# Fitting a minibinder to a Sorangium response regulator domain

The site posed a problem of mixed chemistry: nonpolar side chains lay beside acidic ones, so a binder had to cover a greasy patch while accommodating nearby negative charge. The target was a response regulatory domain-containing protein from Sorangium cellulosum, and the binder had 66 residues. All structures and effects on binding were computed, not measured.

Target sequence: MIFVVEDDRGVSEALVEVLLDEGYQVMTAGNGAEALARLREAPTPALIVLDLMMPVMDGYAFRAEQLRTPAIADVPVIVLTAGAAPRATELGHVDILKKPIDLIALLDAVGRYV

Starting binder: MSEEERRRRRLKREAMREFRRIMRRMRALRERARRNGGLSPEEVEIYRELRRILKDLFFFLTSFPQ

Predicted complex (target, then binder):
């Protein structure tokens, strides 16, 4: 199961469609707070696809809380970024994909973890 | 909301519809290949073109702003 955390409905729908077509189960959240709430109630995902720029609770805040939560701290994360280099020190070890997203790069990155 | 923002949202909705249509066509070709033990040379070329279009649509759909 792959957990997609992305507030842009169009981006989220496109990600879900390609991941379902590859045969993965997918769960979604529109911000970091919703993501943390759903992770408390759901089985631990094999992978999180995380947008950094979201309202309510951004991806940096989500990642910080993830790292502080032993049950999910080691779940691999692919970060989606729209702009300049992210504040990498705050993210720890993550894979990074730039928007607009290359479909092949996405599927290659996902395949490394699932 | 500006006219340009409205236009871009319309274009993304149209692109998402086309994206889903392309996905369905590619899935149908994969099913046909499974049933028939492969695709004809013509069907292979159609599949490759559909994949190229899908990649371009995905790139557009994941673009910013928003």
């Amino acid at each position: 199961m792959i957990f997609v955390v992305e507030d842009d409905r169009g981006v989220s729908e496109a990600l879900v469609e390609v991941l379902l077509d590859e045969g993965y189960q997918v769960m979604t959240a529109g911000n970091g707070a919703e993501a943390l709430a759903r992770l408390r109630e759901a089985p631990t995902p094999a992978l999180i696809v995380l947008d950094l720029m979201m309202p309510v609770m951004d991806g940096y805040a989500f990642r910080a809380e993830q790292l502080r939560t032993p049950a999910i701290a080691d779940v691999p994360v692919i970060v989606l970024t729209a702009g300049a280099a992210p504040r990498a020190t705050e993210l720890g070890h993550v894979d990074i994909l730039k928007k607009p997203i290359d479909l092949i790069a996405l599927l290659d990155a996902v395949g490394r973890y699932v | 909301m500006s006219e340009e923002e409205r236009r871009r949202r319309r274009l993304k909705r149209e692109a998402m519809r086309e994206f889903r249509r392309i996905m369905r066509r590619m899935r149908a070709l994969r099913e046909r290949a499974r049933r028939n033990g492969g695709l004809s040379p013509e069907e292979v070329e159609i599949y490759r073109e559909l994949r190229r279009i899908l990649k371009d649509l995905f790139f557009f759909l994941t673009s910013f702003p928003q």

Binder helix 1 ran along the target helix bearing E13, A14, E17, V18 and D21. Helix 2 and the loop after it reached across to target residues K99 through L106. Each step edited the template, meaning the best design so far.

## The two binder helices

Step 1 made M16I and F19E in helix 1, where M16 had rested on target A14 and E17, and F19 on V18. The variant's predicted affinity came out far behind the template's, and it was dropped. No reliable pose emerged. A new carboxylate near an acidic helix may have been costly, but the branched isoleucine could also have contributed.

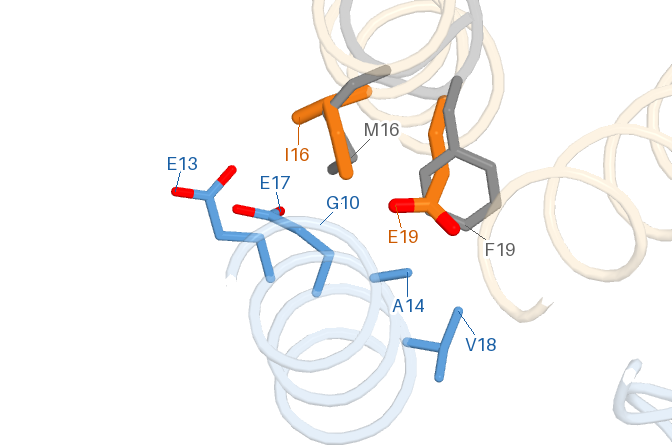
M16I and F19E near target E13, A14, E17 and V18, with old side chains gray, new ones orange and target residues blue. Here and below, any dashes link polar atoms that lie close in one sampled model; the text follows the consensus of the predictions, so the two can differ.

Step 2 made F58M and F64Q. F58 in helix 2 had filled a patch formed by target A14, L15, V18, I101, L103 and L106, while loop residue F64 had touched A82 and K99. The pair seemed to hurt modelled binding and was set aside. M58 reached only A14, L15 and I101, and Q64 only A82, suggesting that the slimmer side chains covered too little.

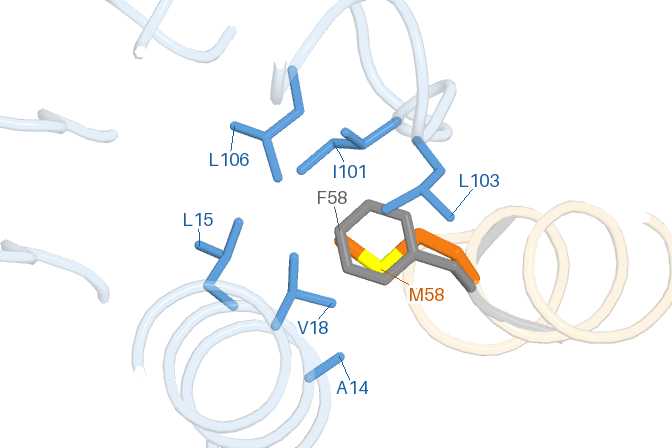
F58M among target A14, L15, V18, I101, L103 and L106.

Step 3 made M23L, at a helix 1 position lying against target E17 and D21. The predicted binding outlook was positive, and this became the template. L23 kept both neighbors, and binder F19 picked up E17. Leucine, being less flexible than methionine, may have covered the same surface at a lower cost in ordering.

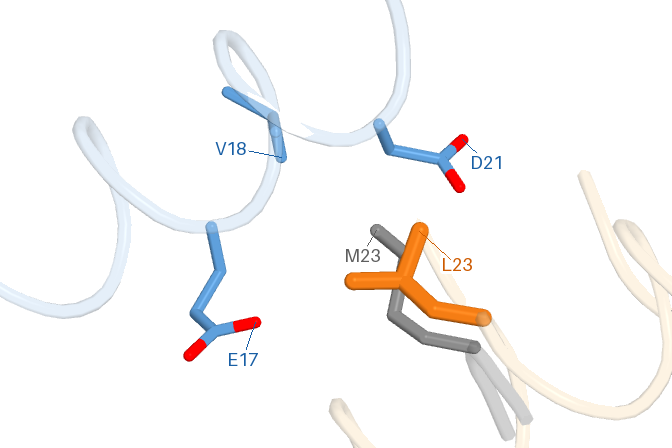
M23L beside target E17, V18 and D21.

## Helix 2 and the loop beyond it

Step 4 made R51F and K55E. R51 had lacked a steady contact, and K55 in this template had leaned on target I104. With both applied, binding was expected to strengthen, and both were kept. F51 and E55 each packed against L103 and I104. The added nonpolar cover plausibly outweighed placing E55 near the like-charged target D102, though neither edit was tested alone.

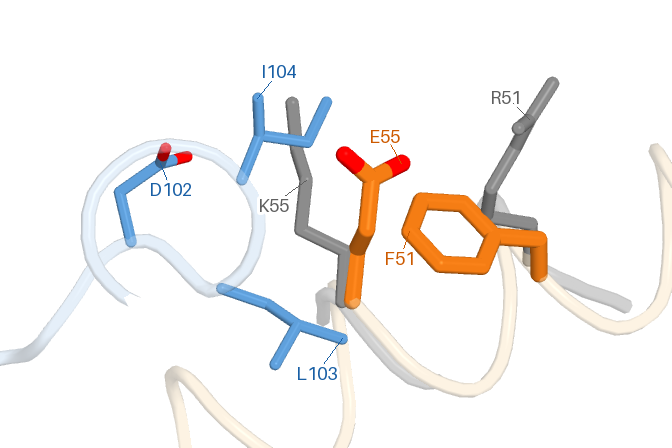
K55E and R51F by target D102, L103 and I104.

Step 5 made E55Y and F59Y. E55 had sat on target L103 and I104 close to D102, and F59 on P100. This yielded a predicted binder about equivalent to the template, which stayed. Y55 hydrogen-bonded to D102 and kept the packing, while Y59 remained on P100. Replacing the apparent repulsion brought no net gain, hinting that it had been mild.

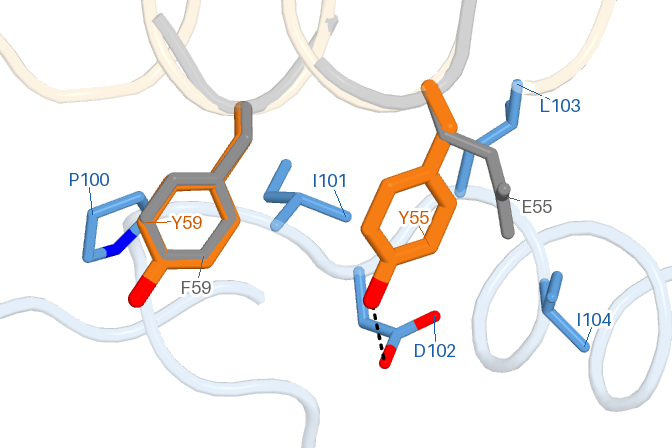
E55Y and F59Y along target P100 through I104.

Step 6 made R27K and F64P. R27 in helix 1 had formed a salt bridge with target D21, and F64 by then only grazed D8. Predicted affinity came out ahead, and the variant became the template. K27 scarcely reached D21, but P64 settled against A82, K99 and P100. Proline may have steadied the loop enough to offset the lost bridge.

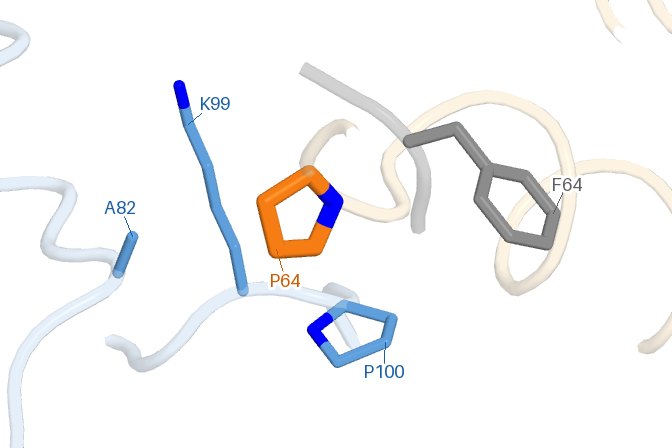
F64P next to target A82, K99 and P100.

## Around target A14 and I101

Step 7 made M16N and T62M. M16 had covered target E13, A14 and E17, while T62, at the end of helix 2, had packed on I101 and hydrogen-bonded to its backbone. The edits seemed to hurt predicted binding severely and were discarded. The pose was too uncertain to read. Methionine lacks threonine's hydroxyl and asparagine offers little nonpolar surface, so either could have mattered.

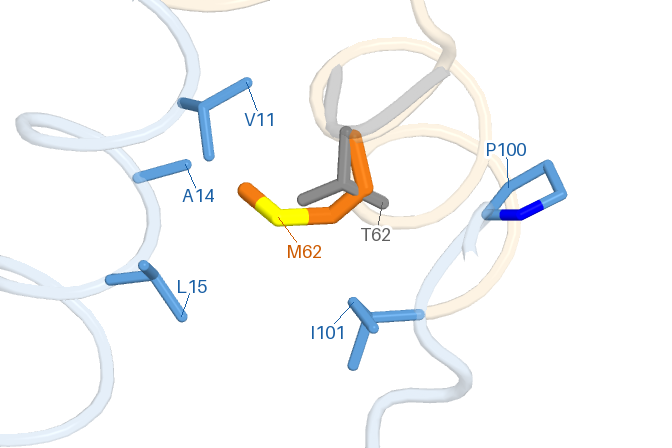
T62M near target V11, A14, L15, P100 and I101.

Step 8 made M16Q, L23V, E55F and F58H. M16 and L23 had lined the target's acidic helix, E55 had touched L103 and I104, and F58 had occupied the nonpolar patch. The computed outlook was strongly negative, so the template stood. No dependable pose was found, leaving the cause unresolved, although a polar ring in that patch was a plausible liability.

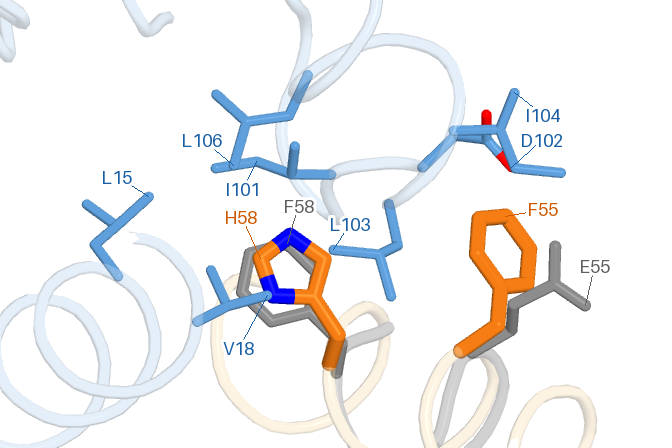
F58H and E55F, laid onto the earlier design's pose, with target L15, V18, I101 through I104 and L106.

Step 9 made R30S, F59Y, L61Y and T62I. R30 had paired with target D21, F59 had touched P100, L61 had touched A14, and T62 had bonded to the I101 backbone. Binding was expected to weaken sharply, and nothing was kept. S30 hardly met D21, Y59 stayed on P100, Y61 had no steady partner, and I62 moved to V11. Binder K12 gained a salt bridge to target D8, but F51 lost L103, suggesting that the binder had shifted as its anchors went.

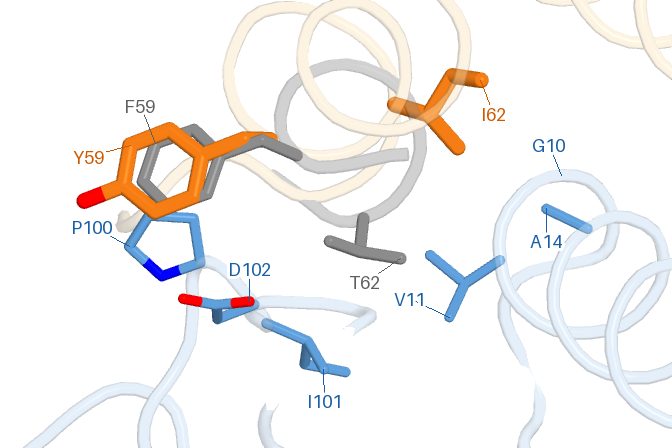
T62I and F59Y near target V11, A14, P100 and I101.

Step 10 made E49R and F59Y in helix 2. E49 had made no lasting target contact, and F59 had lain on P100. The result was predicted to bind much like the template, which was retained. R49 likewise found no partner and Y59 still lay on P100, so the interface apparently gained little from either the charge reversal or the hydroxyl.

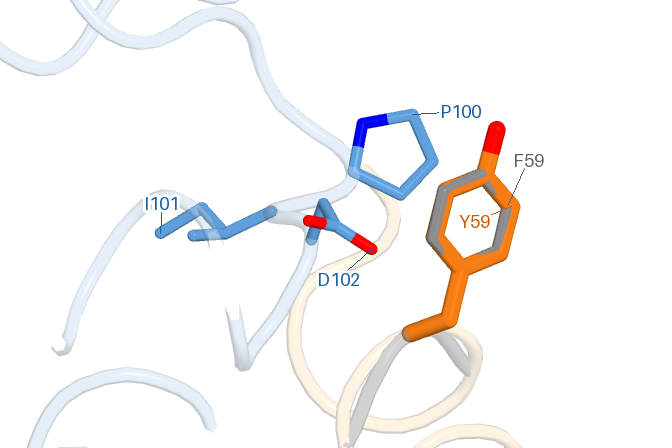
F59Y beside target P100, I101 and D102.

Step 11 made F58H alone, replacing the ring that bridged target A14, L15 and V18 to I101, L103 and L106. Predicted affinity fell far behind, and F58 stayed. H58 hydrogen-bonded to the I101 backbone but packed only on that residue, and binder E55 lost I104. A new hydrogen bond apparently could not repay the loss of broad hydrophobic burial.

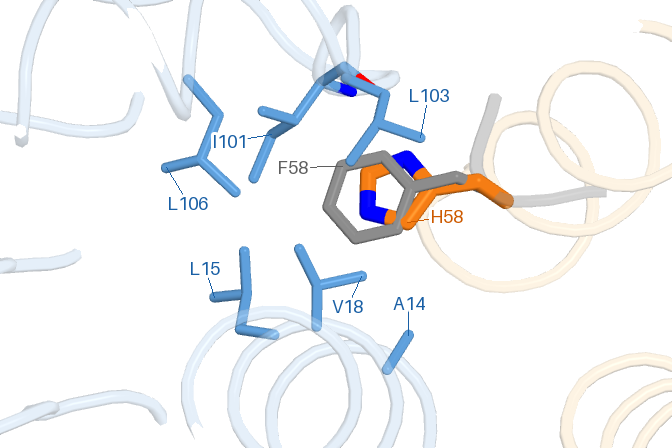
F58H among target A14, L15, V18, I101, L103 and L106.

## The flanks of the nonpolar patch

Step 12 made R30T, E55A, F59Y and S63A. R30 had bridged to target D21, E55 had covered L103 and I104, and F59 and S63 had both touched P100. The set seemed to hurt modelled binding and was not adopted. Y59 and A63 held P100, but T30 lost D21 and A55 lost I104. Shortening those two side chains was the likelier cost.

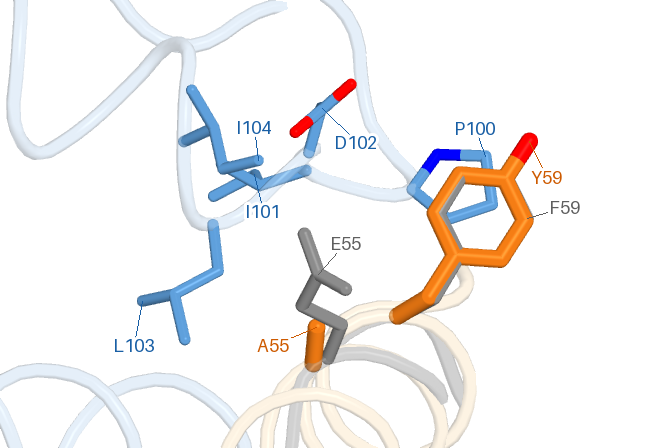
F59Y and E55A along target P100 through I104.

Step 13 made M16F and S63Q, where M16 had touched target E13, A14 and E17, and S63 had touched P100. The predicted outlook was about neutral, and the template remained. F16 kept E13 and E17 while binder F19 took up A14. Q63 held P100 while binder P64 lost it. Contacts seemed to have been redistributed with little net effect.

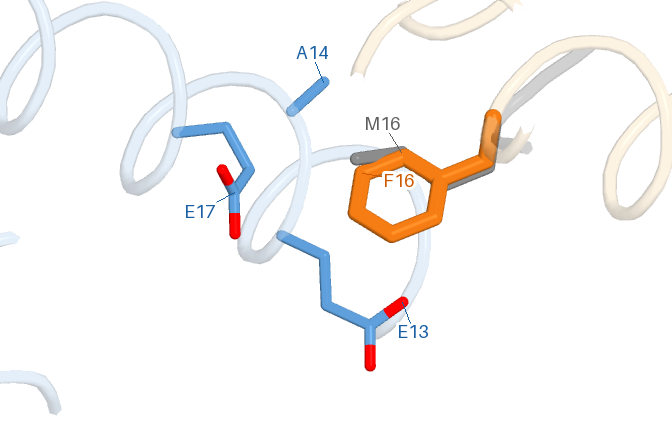
M16F against target E13, A14 and E17.

Step 14 made L61I and T62A. L61 had packed on target A14, and T62 had held I101 through packing and its backbone hydrogen bond. Binding was expected to weaken greatly, and the pair was rejected. I61 moved to G10, A62 only brushed V11, and binder S63 and P64 both left P100. Losing the threonine probably released the end of the helix and its loop.

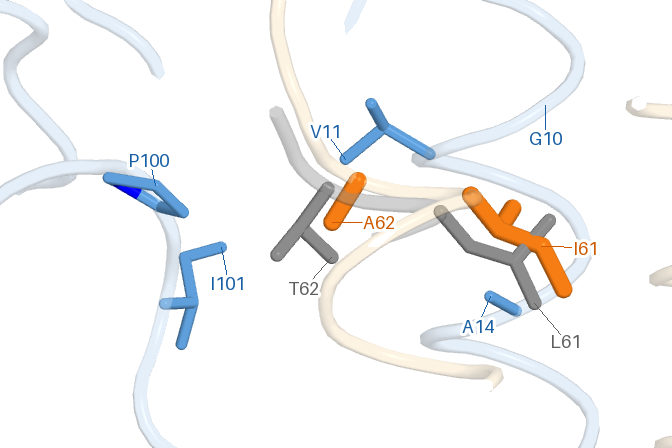
T62A and L61I near target G10, V11, A14, P100 and I101.

Step 15 made L23K, R30Q, F51R and E55D. L23 had lain on target E17 and D21, R30 had paired with D21, and F51 and E55 had covered L103 and I104. This yielded a far looser predicted binder, which was abandoned. K23 formed salt bridges with E17 and D21, but Q30 and R51 had no stable contacts and D55 scarcely reached L103. The new ion pairs apparently could not make up for those losses.

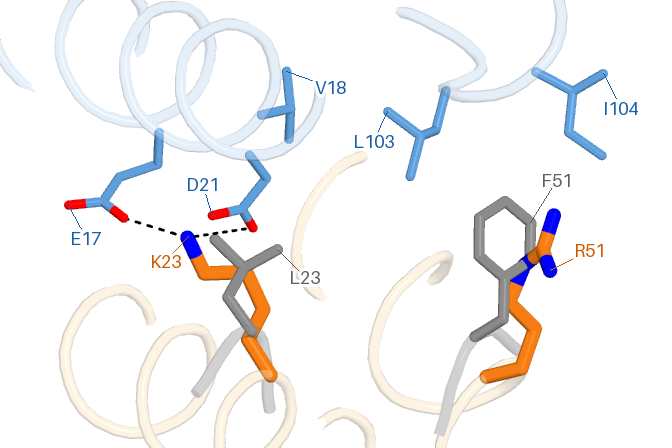
L23K and F51R with target E17, V18, D21, L103 and I104.

Step 16 made M16F, F19L, F59Y and L61I. M16 had touched target E13, A14 and E17, F19 had touched E17, F59 had touched P100, and L61 had touched A14. Predicted affinity came out ahead, and all four were carried forward. Every one of those contacts survived, and Y59 added I101. A smaller L19 may have made room for F16, but no edit was isolated. I61 stayed on A14 with T62 present, pointing further to T62A as the trouble in step 14.

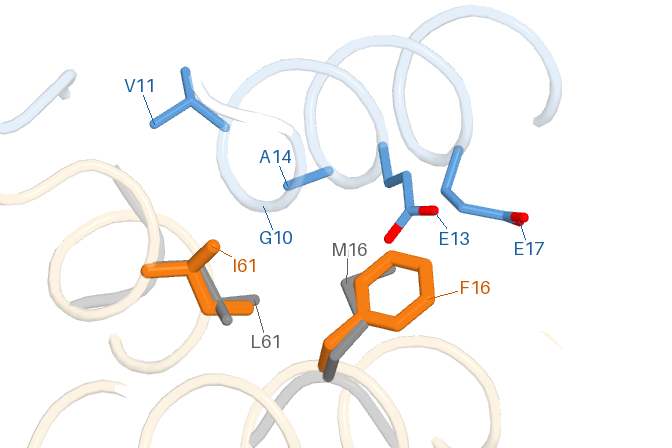
M16F and L61I by target G10, V11, E13, A14 and E17.

## The whole interface

The step 16 design was the best overall, with a confidently modelled interface and far better predicted binding than the start. It carried M16F, F19L, M23L, R27K, R51F, K55E, F59Y, L61I and F64P.

Final binder: MSEEERRRRRLKREAFRELRRILRRMKALRERARRNGGLSPEEVEIYRELFRILEDLFYFITSPPQ

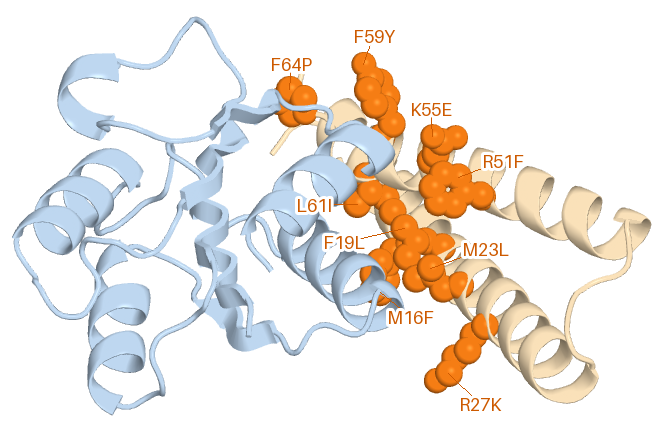
The final complex, target pale blue and binder pale orange, with side chains that differ from the start as orange spheres.

The predictions favored a large nonpolar ring at binder position 58, spanning the target patch from A14 to L106, and threonine at 62, bonded to the target's I101 backbone. Histidine at 58 was damaging by itself. Every replacement of T62 fared far worse, though always alongside other edits.

Around these anchors, the predictions favored phenylalanine at binder position 51 and a side chain at 55 long enough to cover target L103 and I104. They also favored leucine or isoleucine at 61 over target A14, an aromatic at 59 on P100, and proline at 64. Even along the acidic helix, nonpolar residues at binder positions 16, 19 and 23 did well, with R30 pairing with target D21, although that bridge was never tested alone. The changes to avoid were those that stripped nonpolar cover from the target, even when they offered a hydrogen bond or salt bridge in return.